Stepwise mutation of a minibinder against a DsrE/DsrF-like family protein

The target was a DsrE/DsrF-like family protein with this sequence: MMKIFSSLALVMGLMLSSVSSYAAEAASKTFVVITSESVETQGMALVLSLQALKNGSDVRILLCDHGGDIAKKDYQATPLQPLNATPQQLLKKAMSNGAKADVCALYLPNRGLGMDALIEGVSNAKPPQIGTYMADPSVRYFTF

The starting 64-residue minibinder had this sequence: NEERRTLRRDAEALLERLRADEDGNEDHIWALEYIIDTVDSAGMTEEELRSQREHLDEIAAAAQ

The predicted pose of the binder on its target:
């Protein structure tokens, strides 16, 4: 009787641990790379980033080429409907919700700009760290 | 400030009304949720607040 109870309790414990592991693994890593000069495409990428955050995903945003413009203090765009928000307003919201945002390492030096040209909260990406992230098979990649 | 407080209050009231009949109001509901989520953000300028106030008033007029 005691041997049967001990074995049953062990199996029940293992099954509960497995369920917790599946629930934890359901939280994904979402890597959003934005390169487009299209304001609507920039906005689409960021709306989708906000949805991924709402679903509990770990979101990282890499702003390359024209996508880096979104992070500049002097960025201007016609607000997108239905939110009446620019891509930069959406980026600020994504960061306030926990997204990590970087400009590509090439962005600032090829424009003669410093970090003071960027809005608060945006970092300058380090290629080795990005390369390590790209090697992670659990990361889902989305390029815009 | 008072502008942020009234914007949040009015957006919340309208959102509650529209959620009672979501069909055909999905975009307006989404826009109101965005206003509520962002009204207290440190990064939102006074110009952006006024723009969202105008947008709220347009939604309210359309929802009559």
């Amino acid at each position: 009787m005691m041997k049967i109870f001990s074995s049953l309790a062990l199996v029940m414990g293992l099954m509960l641990s497995s369920v917790s592991s599946y629930a934890a693994e359901a939280a994904s890593k979402t890597f959003v790379v934005i390169t487009s000069e299209s304001v609507e495409t920039q906005g689409m990428a960021l709306v989708l980033s906000l949805q991924a955050l709402k679903n509990g995903s770990d979101v990282r945003i890499l702003l390359c080429d024209h996508g880096g413009d979104i992070a500049k203090k002097d960025y201007q765009a016609t607000p997108l409907q239905p939110l009446n928000a620019t891509p930069q307003q959406l980026l600020k919201k994504a960061m306030s919700n926990g997204a990590k945002a970087d400009v590509c390492a090439l962005y600032l030096p090829n424009r003669g700009l410093g970090m003071d040209a960027l809005i608060e909260g945006v970092s300058n990406a380090k290629p080795p760290q990005i390369g390590t992230y790209m090697a992670d098979p659990s990361v889902r990649y989305f390029t815009f | 400030n008072e502008e942020r407080r009234t914007l949040r209050r009015d957006a919340e009231a309208l959102l509650e009304r529209l959620r009672a009949d979501e069909d055909g109001n999905e975009d307006h509901i989404w826009a109101l949720e965005y206003i509520i989520d962002t009204v207290d953000s440190a990064g939102m300028t006074e110009e952006e607040l006024r723009s969202q106030r105008e947008h709220l008033d347009e939604i309210a007029a359309a929802a009559q």

All structures and binding outcomes were predictions from modeled complexes of target and binder, and none was measured.

In step 1, the predicted verdict on H55S in the binder was weaker binding. H55, in helix 3, had hydrogen-bonded to target Q81 and packed against target N84. Serine was probably too short to replace it, although the mutant could not be placed reliably on the target. The starting design remained the incumbent, the best design so far.

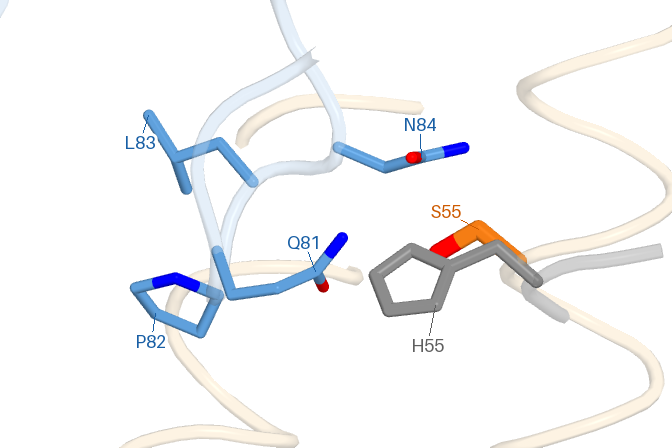
H55S is shown beside target Q81, P82, L83 and N84, with the old side chain gray, the new one orange and target residues blue. Here and below, any dashes link polar atoms that lie close in one sampled model; the text counts only contacts that most of the models share.

In step 2, predicted binding with E3F/M44F improved. Loop residue M44 had made no lasting contact, whereas F44 lay against target Q89, K92 and K93, and binder E48 gained a salt bridge to K92. An aromatic ring can cover the hydrocarbon stems of such polar residues. Position 3, in helix 1, stayed off the interface, making F44 the likelier contributor, though it was not tested alone. Both mutations were carried forward.

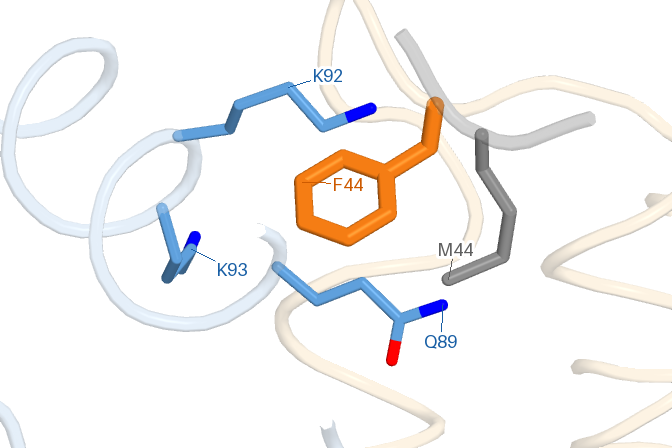
M44F is shown with target Q89, K92 and K93.

In step 3, H55F made for a worse predicted binder against the target. Phenylalanine touched target L83 as well as N84, and binder S41 gained a hydrogen bond to target S96. However, binder Q52 lost its hydrogen bonds to the backbone of L83 and N84, suggesting that the larger ring disturbed a useful polar anchor.

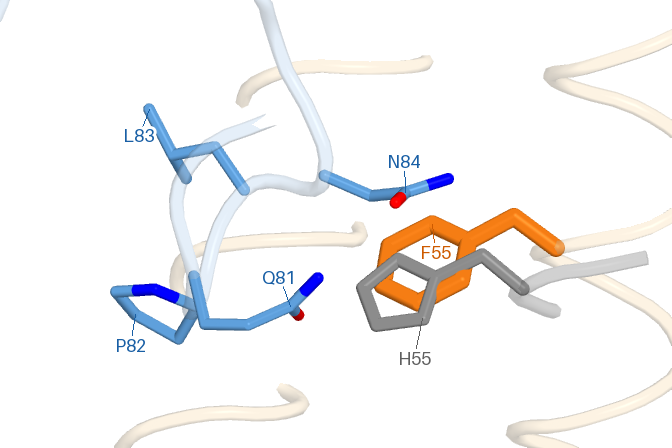
H55F is shown with target Q81, P82, L83 and N84.

With D23N included in step 4, the binder was expected to track the incumbent closely. Neither side chain at this loop position engaged the target consistently, and the mutation was not kept.

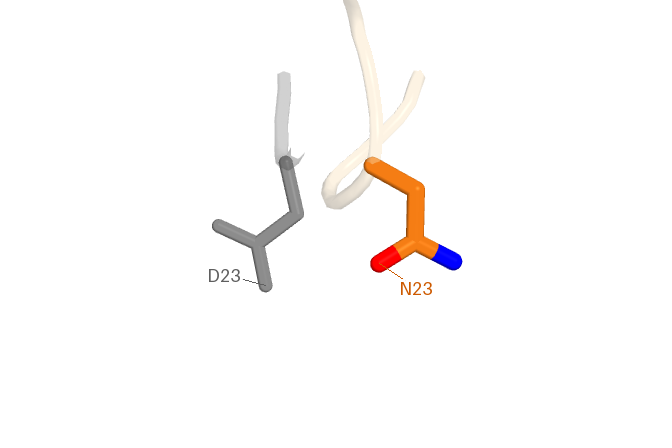
D23N is shown, with no target residue near enough to draw.

The computed verdict on E48R, in step 5, was much weaker binding. E48, in helix 3, had rested on target Q89 and paired with target K92. The mutant had no dependable binding geometry, plausibly because a positive charge had replaced the lysine's acidic partner.

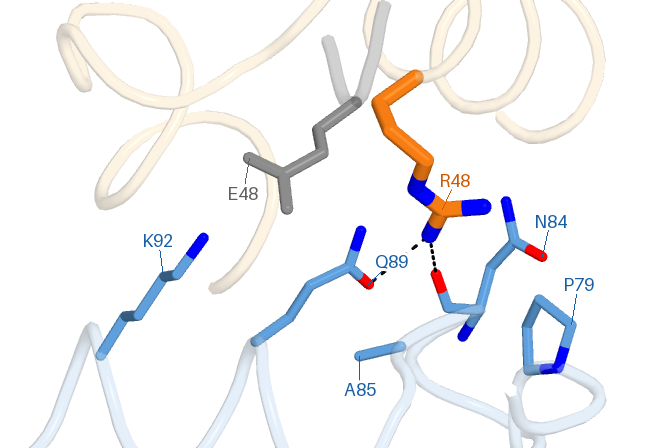
E48R is shown with target N84, A85, Q89 and K92.

In step 6, modeled binding with Y34F/H55D worsened greatly. Y34, in helix 2, had covered target L83, A85 and L90, while H55 had contacted target N84. The mutations removed a hydroxyl and exchanged a ring for a short acid, but the complex was too uncertain to show which mattered.

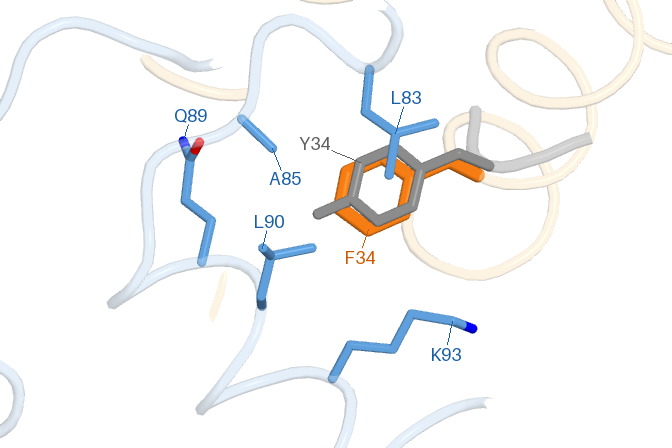
Y34F is shown with target L83, A85, L90 and K93.

In step 7, D27P/E48R made for a poorer predicted binder. Proline preserved the contact between helix 2 and target P82. R48 hydrogen-bonded to target Q89 and the N84 backbone, but the salt bridge to K92 disappeared. Binder G43 also lost its hydrogen bond to K92, and binder F44 its packing on Q89 and K92. Gains elsewhere, including a salt bridge from binder D37 to target K93, apparently did not compensate.

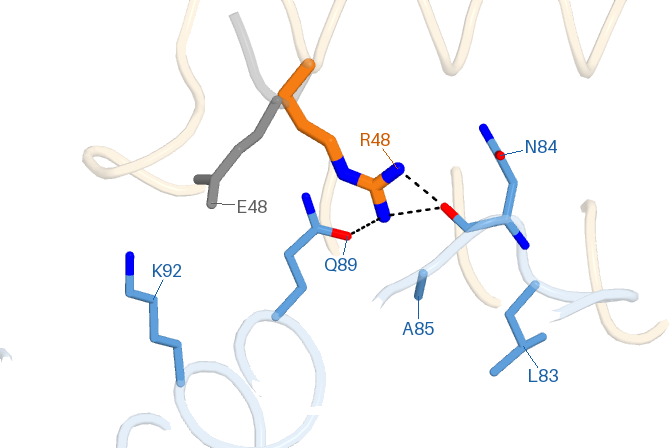
E48R is shown with target L83, N84, Q89 and K92.

With F44Y/H55G included in step 8, the binder was expected to fall far short of the incumbent. Y44 hydrogen-bonded to the backbone of target Q89 and K93 but no longer packed against K93. G55 only grazed target N84, and binder Q52 lost its bond to the target L83 backbone, although binder E48 and S51 gained hydrogen bonds. Lost packing at either mutated site could have been responsible.

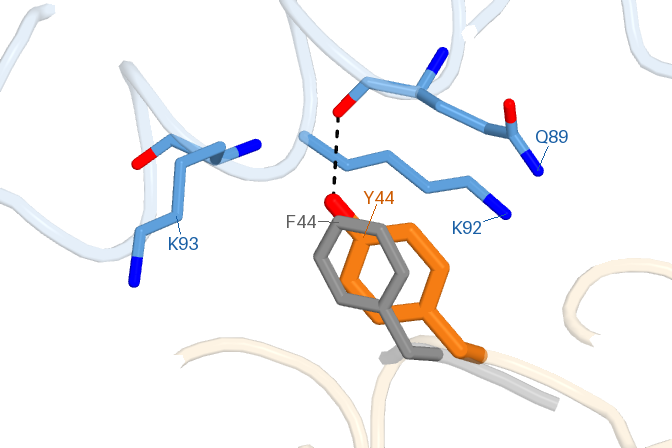
F44Y is shown with target Q89, K92 and K93.

In step 9, the predicted verdict on G43R was stronger binding. This loop glycine had offered only a backbone hydrogen bond to target K92. Arginine retained it, lay along target K92, M95 and S96, and hydrogen-bonded to S96 and the backbone of target E120. Its long stem and polar tip seemed to reach previously unused surface. Binder Y34 also shifted from target L90 to K93, and binder D37 traded its backbone hydrogen bond to K93 for packing and a salt bridge. G43R joined the incumbent.

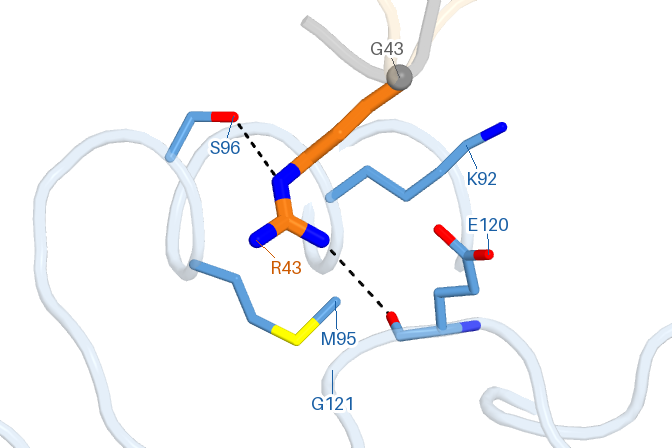
G43R is shown with target K92, M95, S96 and E120.

In step 10, computed binding with E48Y worsened sharply. Tyrosine could not reproduce the salt bridge to target K92, and no reliable complex emerged. Together with E48R, this suggested that the position needed a negative charge, though both replacements were also bulkier.

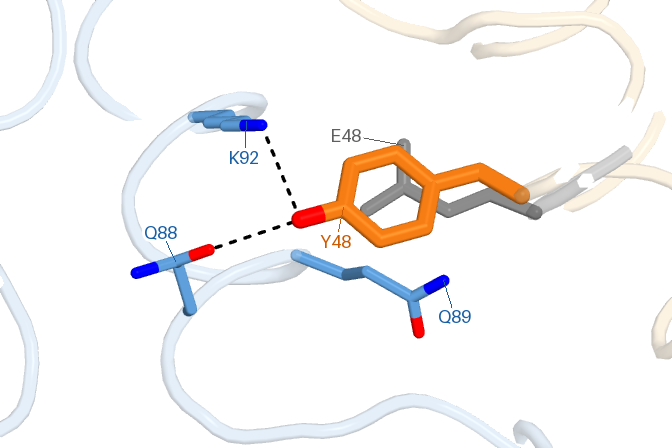
E48Y is shown with target Q88, Q89 and K92.

In step 11, R43H/F44Y made for a far worse binder in the predictions. Histidine merely brushed target K92 and S96, giving up arginine's hydrogen bonds and its reach to target M95 and E120. Y44 bonded to the target Q89 backbone but again lacked packing on K93. Either loop mutation, or both, could have caused the decline.

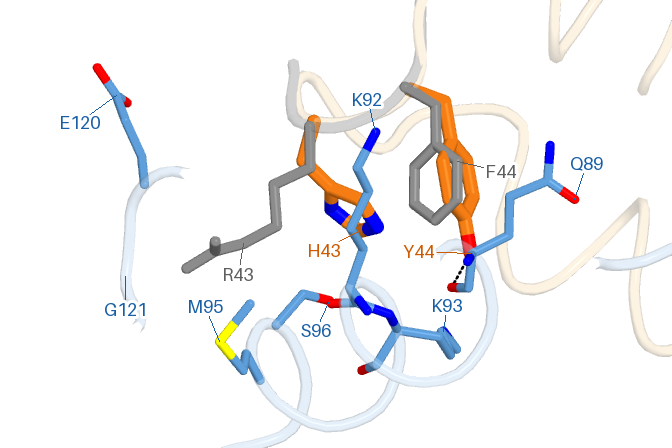
R43H/F44Y is shown with target Q89, K92, K93, M95, S96 and E120.

With W30L/Q52W included in step 12, the binder was predicted to underperform the incumbent by a wide margin. W30, in helix 2, had covered the nonpolar target residues V47, P82 and L83, and Q52, in helix 3, had bonded to the L83 and N84 backbone. Leucine offered less surface and tryptophan lacked glutamine's amide, but the mutant's placement was uncertain and the effects could not be separated.

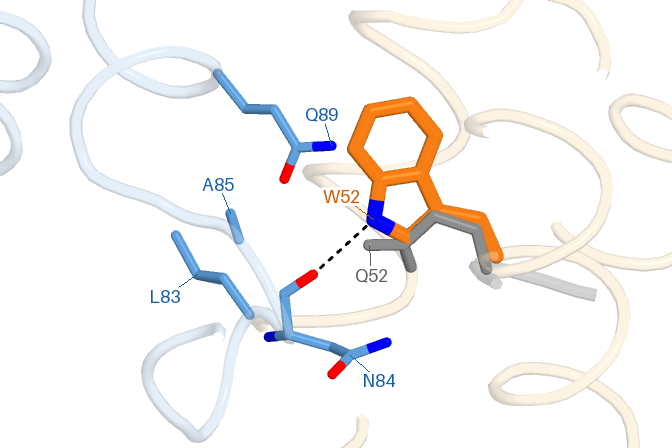
Q52W is shown with target L83, N84, A85 and Q89.

The modeled verdict on R9E/S41D, in step 13, was improved binding. Position 9, in helix 1, had no persistent contact before or after. In the loop, S41 had scarcely reached target S96, whereas D41 hydrogen-bonded to it. Binder Y34 and D37 reverted to their earlier contacts, at the cost of D37's salt bridge. Both mutations made the binder more negative, which may have suited target K92 and K93, and both were retained.

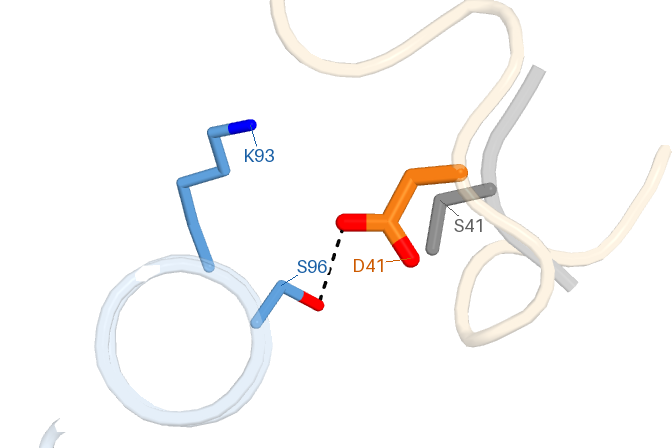
S41D is shown with target K93 and S96.

In step 14, predicted binding with T38V/E54R improved. V38, in helix 2, rested against target K93 as threonine had, while position 54, in helix 3, remained outside the interface. Binder D37 gained packing on K93, and binder H55 lost a contact it had acquired with target L83. Valine may have matched the lysine's hydrocarbon stem better, but the contacts did not clearly explain the gain. The double mutant became the incumbent.

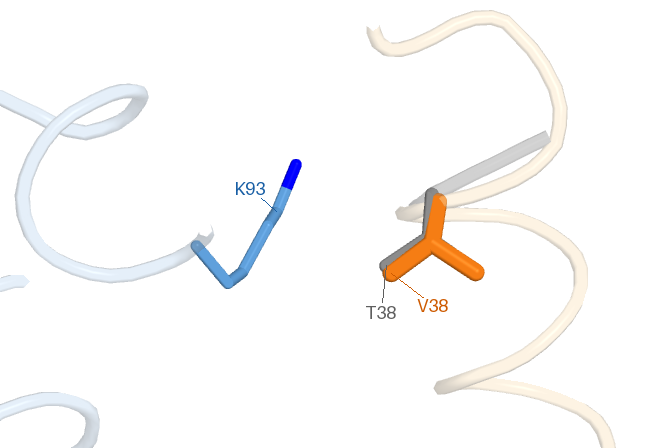
T38V is shown with target K93.

In step 15, T6R/L7I made for an essentially unchanged binder in the predictions. Both helix 1 positions lacked stable target contacts, and although binder H55 regained contact with target L83, the incumbent stood.

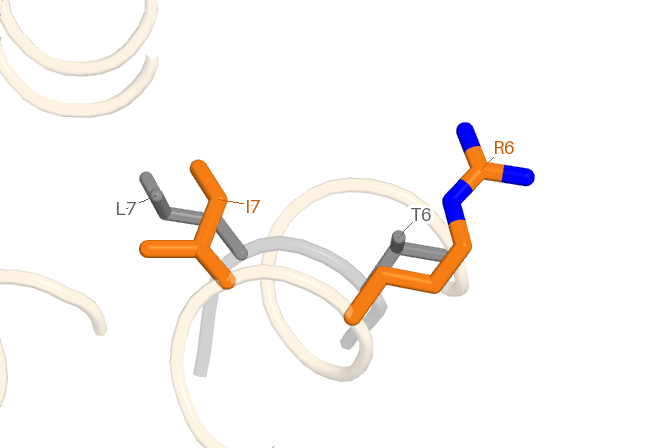
T6R/L7I is shown, with no target residue close enough to appear.

With A61E included in step 16, the binder was expected to match the incumbent closely. This helix 3 position did not engage the target with either side chain. Binder H55 again touched target L83, but the mutation was not adopted.

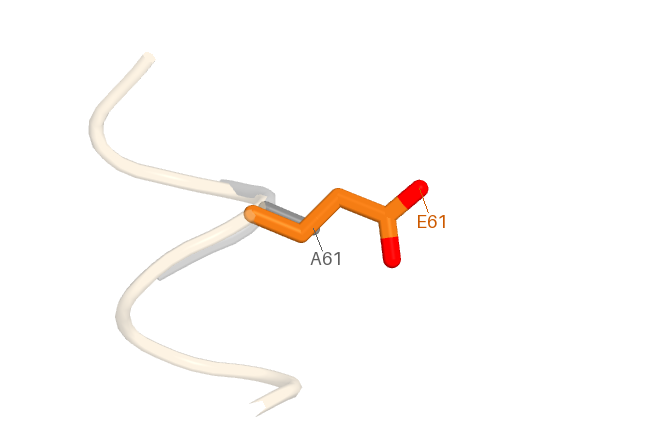
A61E is shown, with no target residue within drawing range.

In step 17, the computed verdict on L49I/A61E was steady binding. Neither helix 3 position held a target contact, and the return of binder H55 to target L83 again brought no evident benefit. Neither mutation was kept.

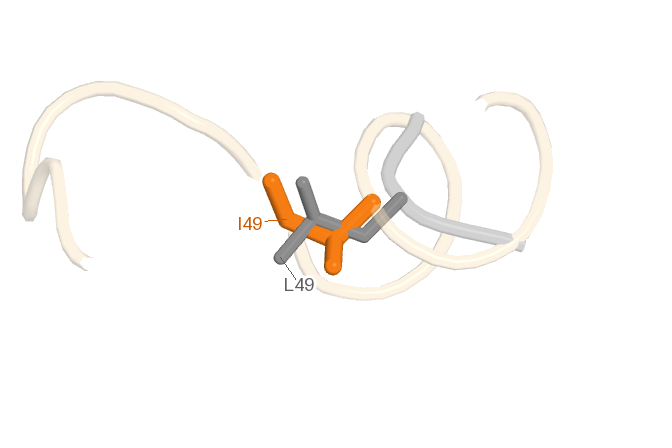
L49I is shown, with no target residue near enough to include.

In step 18, predicted binding with V38L/D41S worsened greatly. L38 still lay against target K93 and S41 still hydrogen-bonded to target S96, but the salt bridge that D41 made with K93 in the incumbent was gone. Added packing by binder R43 and H55 did not offset the change. The lost charge was a plausible cause, although leucine's extra bulk could also have contributed.

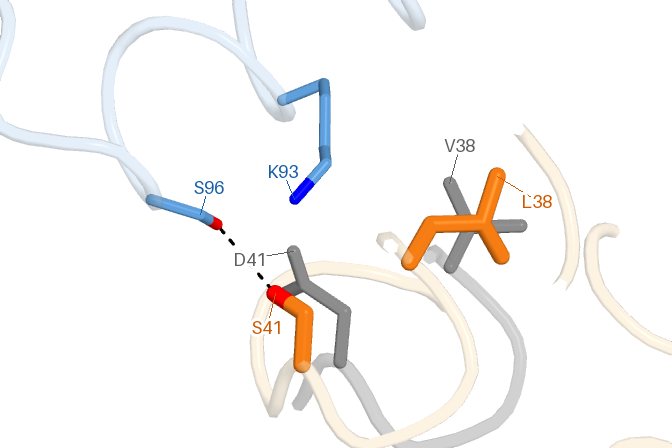
V38L/D41S is shown with target K93 and S96.

The best design overall came from step 14 and carried E3F/R9E/T38V/S41D/G43R/M44F/E54R. It had a confidently modeled interface and was predicted to bind far better than the starting design.

Its sequence was: NEFRRTLREDAEALLERLRADEDGNEDHIWALEYIIDVVDDARFTEEELRSQRRHLDEIAAAAQ

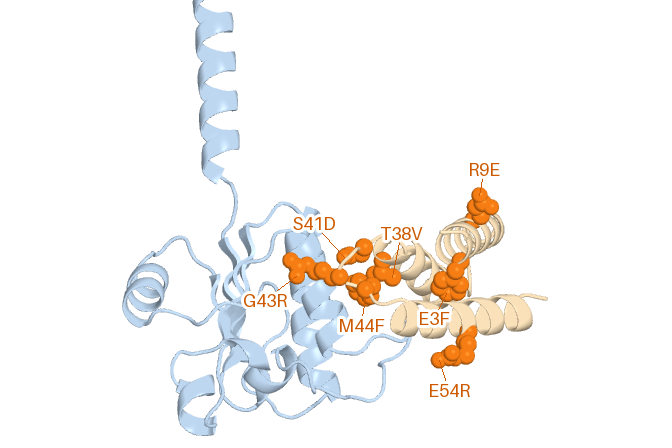
The final complex is shown with the target pale blue, the binder pale orange and side chains that differ from the start as orange spheres.

Overall, the predictions favored a binder that met target K92 and K93 with both acidic and nonpolar side chains. Binder E48 and D41 paired with the lysines' charges, F44, V38 and D37 packed alongside, and a long, hydrogen-bonding R43 extended the interface to target M95, S96 and E120. Single mutations supported R43 and E48, whereas the evidence for V38, D41 and F44 came from pairs. Around the target loop from P82 to A85, the favored designs kept binder D27 and the aromatic W30 and Y34 for packing, the polar S51 and Q52 for hydrogen bonds, and H55 against target N84.

The predictions disfavored arginine or tyrosine at binder position 48 and serine or phenylalanine at 55. Pairs that put tyrosine at 44, removed the acid at 41 while enlarging 38, or replaced W30 with Q52 also mutated fared much worse, as did Y34F/H55D. Steps confined to positions outside the interface left predicted binding about the same.